Mutating a nanobody against a Brevibacillus SCP-2 protein

The target is an SCP-2 sterol transfer family protein from Brevibacillus.

Target sequence: MVVTIADSVRAFQQRLAAKTFLRTLTKGWERRIGLYIEDRDTGLMLSFSSDGCTLGEWPQEVQSDLLLSGRERDLVRLFSGDELSYLHARQSIRQTGALRDQLKLDALLRLTSLAGGGEAERPSPAVRDIS

Starting nanobody, numbered sequentially rather than by an antibody scheme: EVQLVESGGGVVQPGGSLRLSCAASGSISSFRELAWYRQAPGKQRELVALILPGNLIHSADSVKGRFTISRVNAKDTVYLQMNSLRPEDTALYYCYMSRRERGITVDYWGQGTLVTVSS

Predicted structure:
Amino acid sequence: MVVTIADSVRAFQQRLAAKTFLRTLTKGWERRIGLYIEDRDTGLMLSFSSDGCTLGEWPQEVQSDLLLSGRERDLVRLFSGDELSYLHARQSIRQTGALRDQLKLDALLRLTSLAGGGEAERPSPAVRDIS
Amino acid sequence: EVQLVESGGGVVQPGGSLRLSCAASGSISSFRELAWYRQAPGKQRELVALILPGNLIHSADSVKGRFTISRVNAKDTVYLQMNSLRPEDTALYYCYMSRRERGITVDYWGQGTLVTVSS
Repeated sequence: MVVTIADSVRAFQQRLAAKTFLRTLTKGWERRIGLYIEDRDTGLMLSFSSDGCTLGEWPQEVQSDLLLSGRERDLVRLFSGDELSYLHARQSIRQTGALRDQLKLDALLRLTSLAGGGEAERPSPAVRDIS
Repeated sequence: EVQLVESGGGVVQPGGSLRLSCAASGSISSFRELAWYRQAPGKQRELVALILPGNLIHSADSVKGRFTISRVNAKDTVYLQMNSLRPEDTALYYCYMSRRERGITVDYWGQGTLVTVSS
């Protein structure tokens, strides 16, 4: 089965919702993240609010606050919850927008890694956290 | 080869408006990215606004709500409507377009049009 961007973002959304301490990072942070899929010439909009995020169509004339542009595969990996996949995908994705928004999104994506979902699911690839 | 010619720059008071135009010598429908950049004295060139396929638009925080990028394919022209201008918007404004040609991205730049915002 092919994992779509919608599938990957839905999984990210669930991980974000499960980590209630991260709501301090999204509190008052209302941002529209434009996801431009270069290999299909189409876009999606990931909208953050205090309650989490939603993914939908990118409406005409609605300006994004942060633009992520790349191949579909890399955008899928960006939201996968696998830290190594995230780091590799980020190298292939162009980010355009305010640095503060780039850093906050990076924190949300990294702090929701699958390692928090269970011992066997995914430890950090850069650190074997067995303590 | 495509040539880009900007026009519409000038001197305007703070709070004023200008509309920049970028006329292309070829069809702009073949381009994947259409944009305006600017460079103020002593600063690096920065993105102002861009249009991606499907009329997907992004603008820099500093101009959001004040500047609007648009395109008219029938005229092969890209516009930048600049409202509520501020002295810090003073810069040389460049039109930019890019597309893939034979598997590589090719960038086209105009020579720039000067916008000066002063009392």

All structures and binding outcomes here are computed predictions, and none has been measured experimentally.

1. The first mutant is R32W/L52N/I57L. In the starting nanobody, R32 of CDR1 forms a salt bridge with target D41 and hydrogen-bonds to the backbone of target E38. In CDR2, L52 rests on target Y36 and L67, while I57 meets target E61 and Q63 and pairs backbones with target S64. The predicted effect is strongly negative. No reliable binding arrangement emerges, and the three mutations cannot be judged separately. The starting sequence remains the working design.

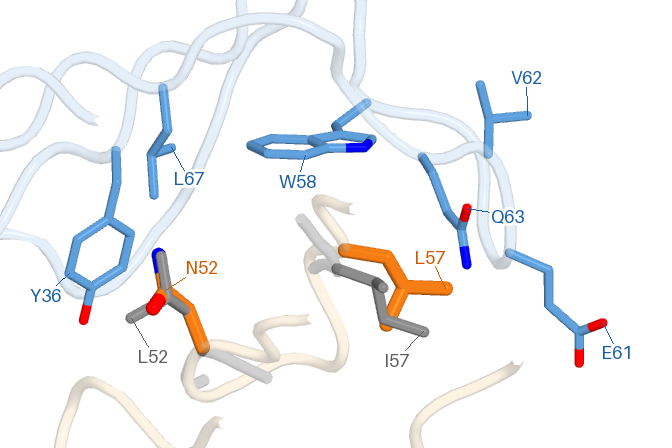
I57L and L52N near target Y36, Q63 and L67, with old side chains gray, new ones orange and target residues blue. Here and below, any dashes link polar atoms that lie close in one sampled model; the description keeps to bonds found in a majority of the models.

2. L50Y/G54I/S59P alters CDR2, where L50 touches target L67, G54 grazes target Q60 and S59 hydrogen-bonds to target Q63. The combination is predicted to be severely damaging. The nanobody's placement becomes uncertain, perhaps because of added bulk, or because losing glycine and gaining proline restricts the backbone.

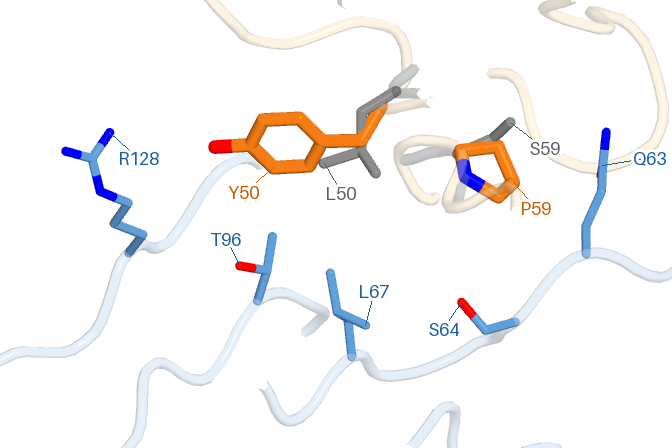
S59P and L50Y near target Q63, S64, L67 and T96.

3. L52Q changes only the leucine lying against target Y36 and L67. Its predicted effect is strongly negative, leaving no well-defined complex. A polar amide is probably a poor substitute for hydrocarbon beside an aromatic ring and another leucine, which may also apply to L52N in mutant 1.

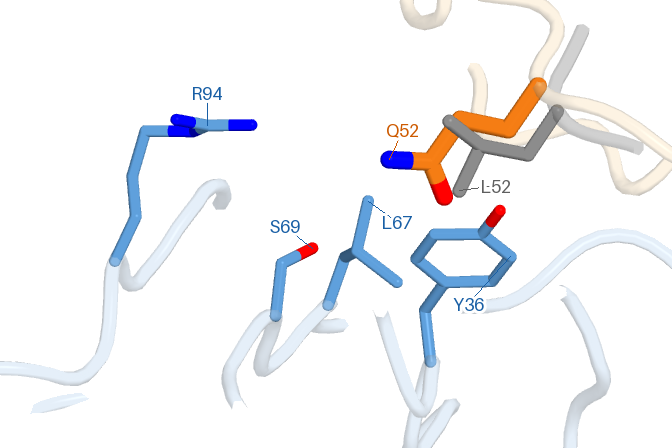
L52Q beside target Y36 and L67.

4. L56W replaces a CDR2 leucine that contacts target Y36 and W58. The mutation is predicted to be advantageous and joins the working design. Tryptophan keeps both contacts, reaches target D41, T42 and G43, and hydrogen-bonds to the backbone of target W58. Its broad ring and NH donor likely suit a surface that leucine only partly covers. Nanobody R32 also trades its earlier bonds for contact with target Y36 and a salt bridge to target E38.

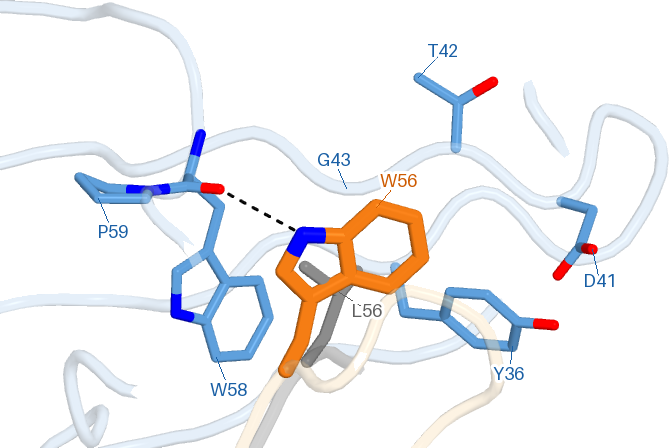
L56W among target Y36, D41, T42, G43 and W58.

5. H58D removes a CDR2 histidine that hydrogen-bonds to the backbone and side chain of target S64 and lies against target D65, L66, L67 and T96. This is predicted to be highly damaging. No dependable complex is obtained. Aspartate lacks the ring, and its charge may be repelled by target D65.

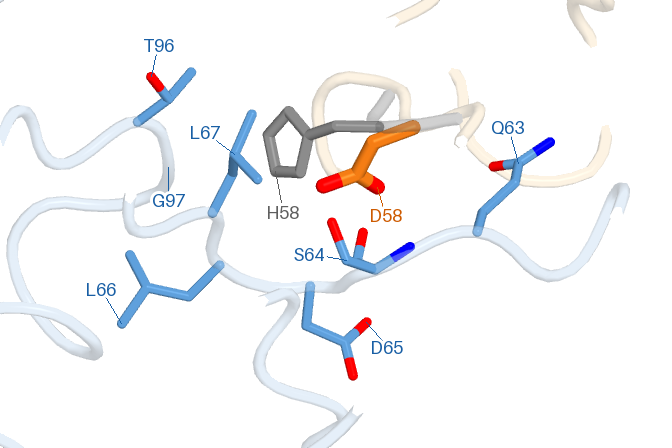
H58D overlaid on the earlier design's pose, near target S64, D65, L66, L67 and T96.

6. In L50V/W56I/I57S, the outgoing L50 meets target L67, W56 spans the patch around target Y36 and W58, and I57 touches target Q63 and bonds to target S64. The predicted effect is strongly negative. V50 scarcely reaches target L67, I56 loses target D41 and the hydrogen bond to target W58, and S57 keeps only the backbone bond. The smaller side chains probably leave the interface underfilled.

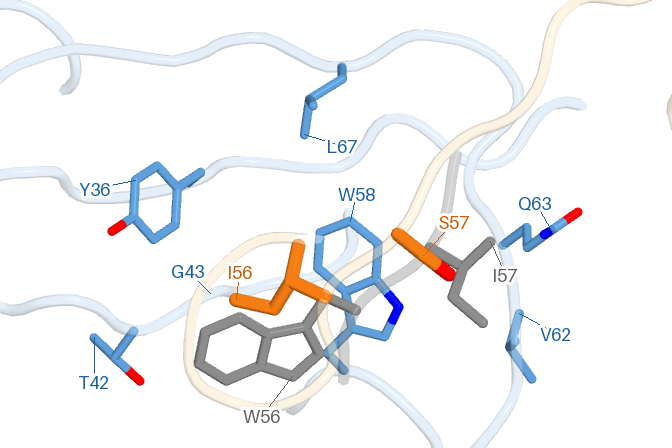
W56I and I57S near target Y36, T42, G43, W58 and Q63.

7. I57V trims the residue that leans on target Q63 and pairs backbones with target S64. It is predicted to be tolerated, with essentially no change, and the working design keeps I57. Valine preserves both interactions and touches target E61, while nanobody S59 gains a backbone hydrogen bond with target Q63. Either branched side chain seems to support the pairing.

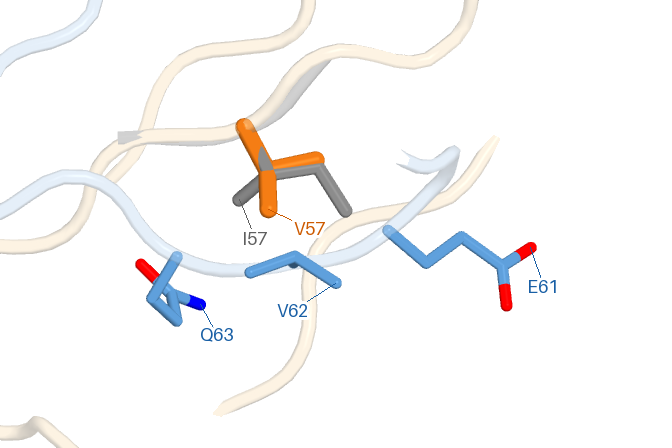
I57V beside target E61, V62 and Q63.

8. L50Y, now alone, replaces the leucine next to target L67. A large negative effect is predicted. Tyrosine retains that contact and adds target T96, while nanobody P53 loses touch with target D41. These contacts do not readily explain so large a penalty, although the ring might displace CDR2.

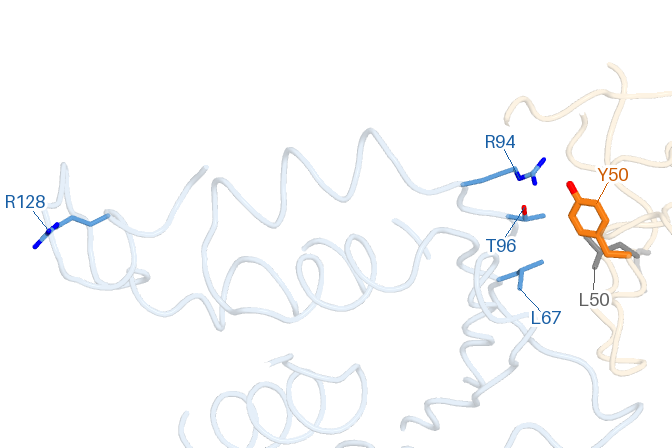
L50Y near target L67, R94 and T96.

9. E33V/W56L/I104R changes the CDR1 glutamate that forms a salt bridge with target R94, the tryptophan on target Y36 and W58, and a CDR3 residue without lasting target contact. Here the predicted effect is negative. Neither V33 nor R104 steadily engages the target, L56 reaches only target Y36 and W58, and the salt bridge of nanobody R32 returns from target E38 to D41. Undoing mutant 4 plausibly explains at least part of the decline.

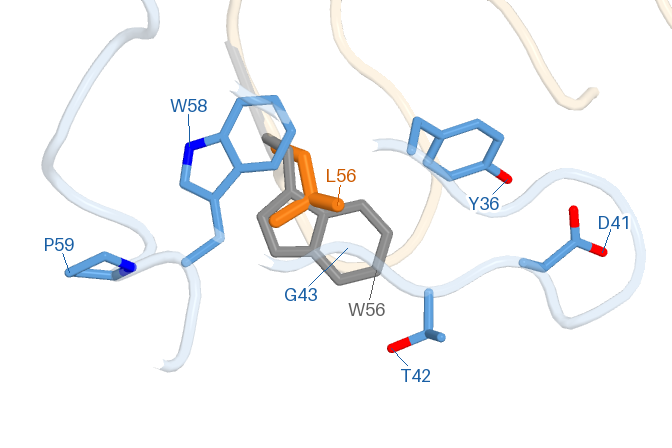
W56L among target Y36, D41, T42, G43 and W58.

10. R32Y/L50I/L52M replaces the arginine that engages target Y36 and E38 and two leucines on target L67, of which L52 also meets target Y36. Together these mutations are predicted to be very damaging. The complex cannot be placed reliably. Lost charge pairing or altered hydrophobic shape could be responsible.

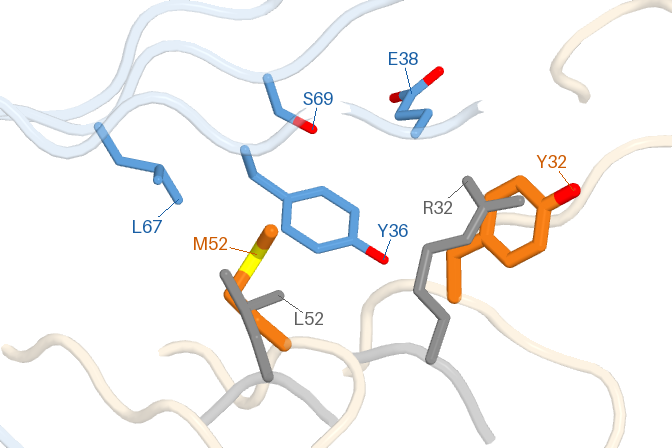
L52M and R32Y near target Y36, E38, L67 and S69.

11. E33Y/S59L/I104R replaces the salt-bridge partner of target R94, the serine bonded to target Q63 and the unengaged CDR3 isoleucine. The predicted effect is positive, and all three mutations enter the working design. Y33 lies against target Y36, E38, S69 and R94, hydrogen-bonding to target E38 and S69. L59 rests on target Q63, R104 finds no steady partner, and nanobody L50 and P53 lose contact with target L67 and D41, respectively. Tyrosine's ring and hydroxyl offer a plausible explanation, but no mutant isolates their contribution.

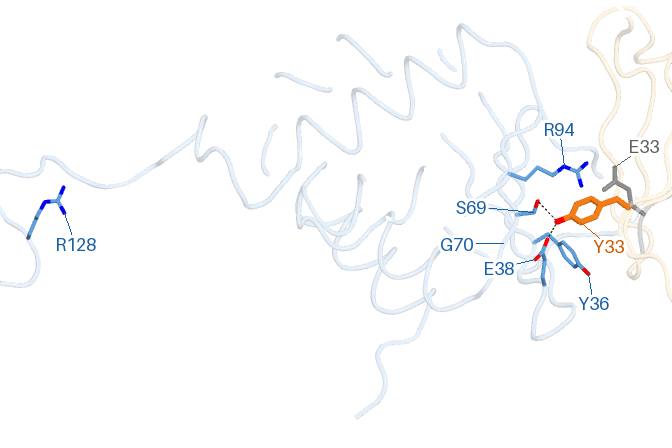
E33Y among target Y36, E38, S69 and R94.

12. Y33F/G54N/Y96I alters the tyrosine bonded to target E38 and S69, along with G54 and the CDR3 residue Y96, which brush target Q60 and R94, respectively. The mutant is predicted to be severely damaging to binding, and its docking is uncertain. Phenylalanine's missing hydroxyl may matter, but so may losing G54, as in mutant 2, or Y96.

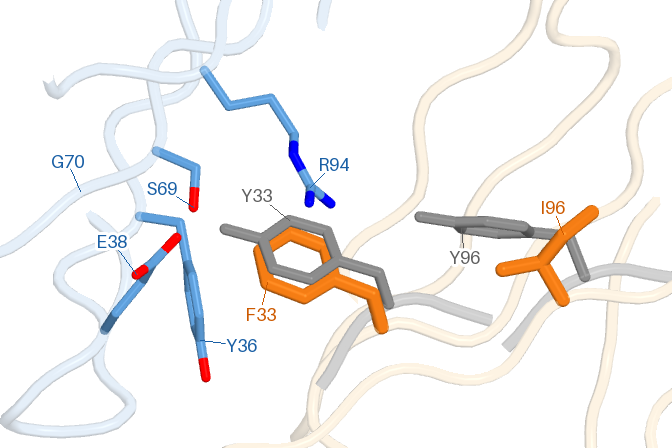
Y33F and Y96I near target Y36, E38, S69 and R94.

13. W56L/H58F/L59S changes the tryptophan on target Y36 and W58, the histidine bonded to target S64 and the leucine on target Q63. The predicted effect is strongly negative. L56 covers less surface, and F58 touches target D65, L66, T96 and G97 without bonding to target S64. S59 regains its bond to target Q63, but nanobody Y33 no longer nestles against target Y36 and E38. Together with mutant 5, this suggests that histidine's hydrogen bonds matter, though the two reversions may share the cost.

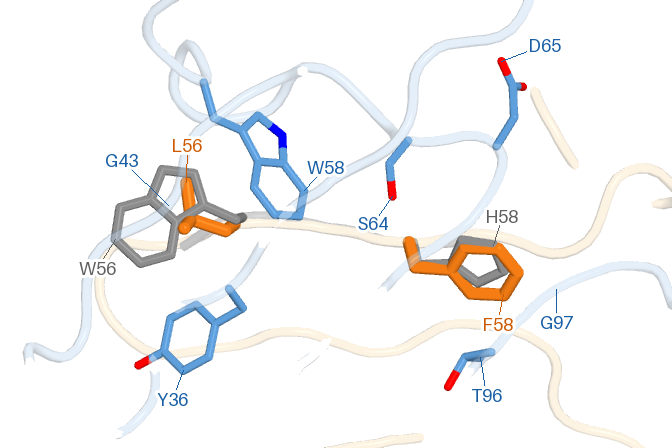
H58F and W56L near target Y36, W58, S64, D65 and T96.

14. L34M changes a CDR1 residue with no persistent target contact. The predicted effect is neutral, so the working design retains L34. Methionine likewise stays out of the interface, the likely reason for the result. A salt bridge appears between nanobody D61 and target R100 without evident benefit.

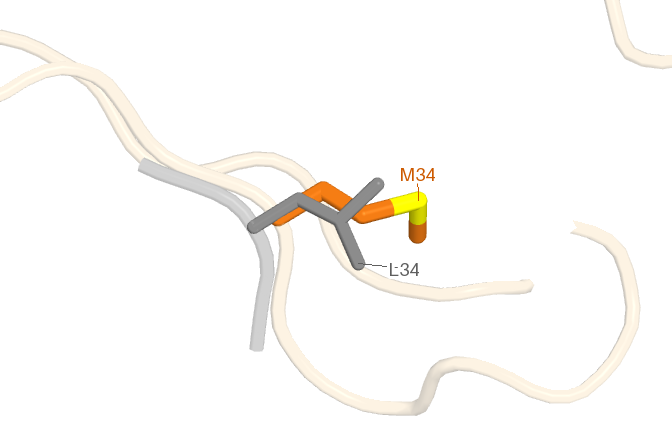
L34M, with no target residue close enough to be drawn.

15. R32K/P53L/W56L replaces three residues touching target Y36, with R32 also bonded to the backbone of target E38 and W56 to that of target W58. The set is predicted to be highly damaging. No trustworthy arrangement results. Losing arginine's flat guanidinium group or proline's rigidity may compound the loss of tryptophan.

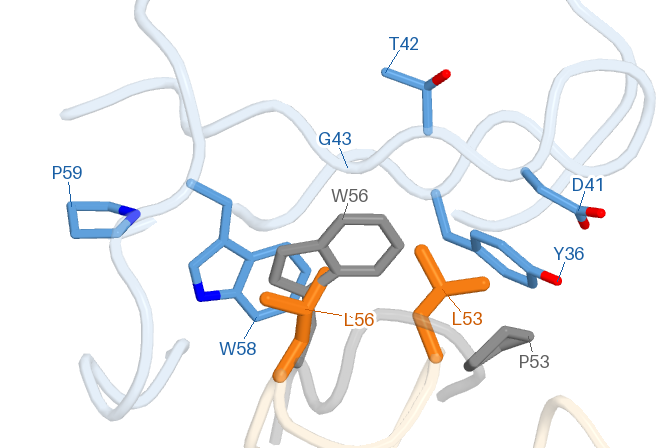
W56L and P53L near target Y36, D41, T42, G43 and W58.

The best design overall is mutant 11, which carries E33Y/L56W/S59L/I104R relative to the start. It is predicted to bind far better than the starting nanobody, and its interface is modelled with confidence.

Final sequence: EVQLVESGGGVVQPGGSLRLSCAASGSISSFRYLAWYRQAPGKQRELVALILPGNWIHLADSVKGRFTISRVNAKDTVYLQMNSLRPEDTALYYCYMSRRERGRTVDYWGQGTLVTVSS

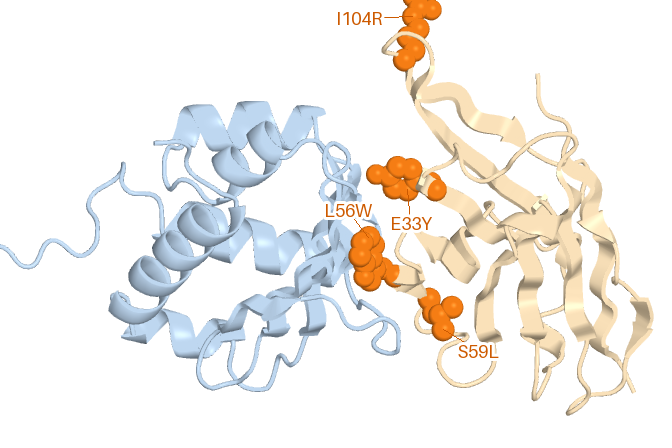
The final complex, with the target pale blue, the nanobody pale orange and side chains that differ from the start as orange spheres.

The predictions favor a binder whose CDR1 and CDR2 surround target Y36 with rings and hydrophobic groups, supported by hydrogen bonds. The clearest preferences are tryptophan at 56, bonded to the backbone of target W58, and leucine at 52, against target Y36, W58 and L67. Tyrosine at 33 and leucine at 59 are favored as part of a combination, and nanobody R32 and P53 complete the cluster on target Y36.

Along target Q63 to D65, the predictions favor isoleucine or valine at binder position 57 and histidine at 58, both bonded to target S64, while framework K64 forms a salt bridge with target D65. They disfavor a polar amide at 52, aspartate at 58, tyrosine at 50 and a smaller aliphatic side chain at 56.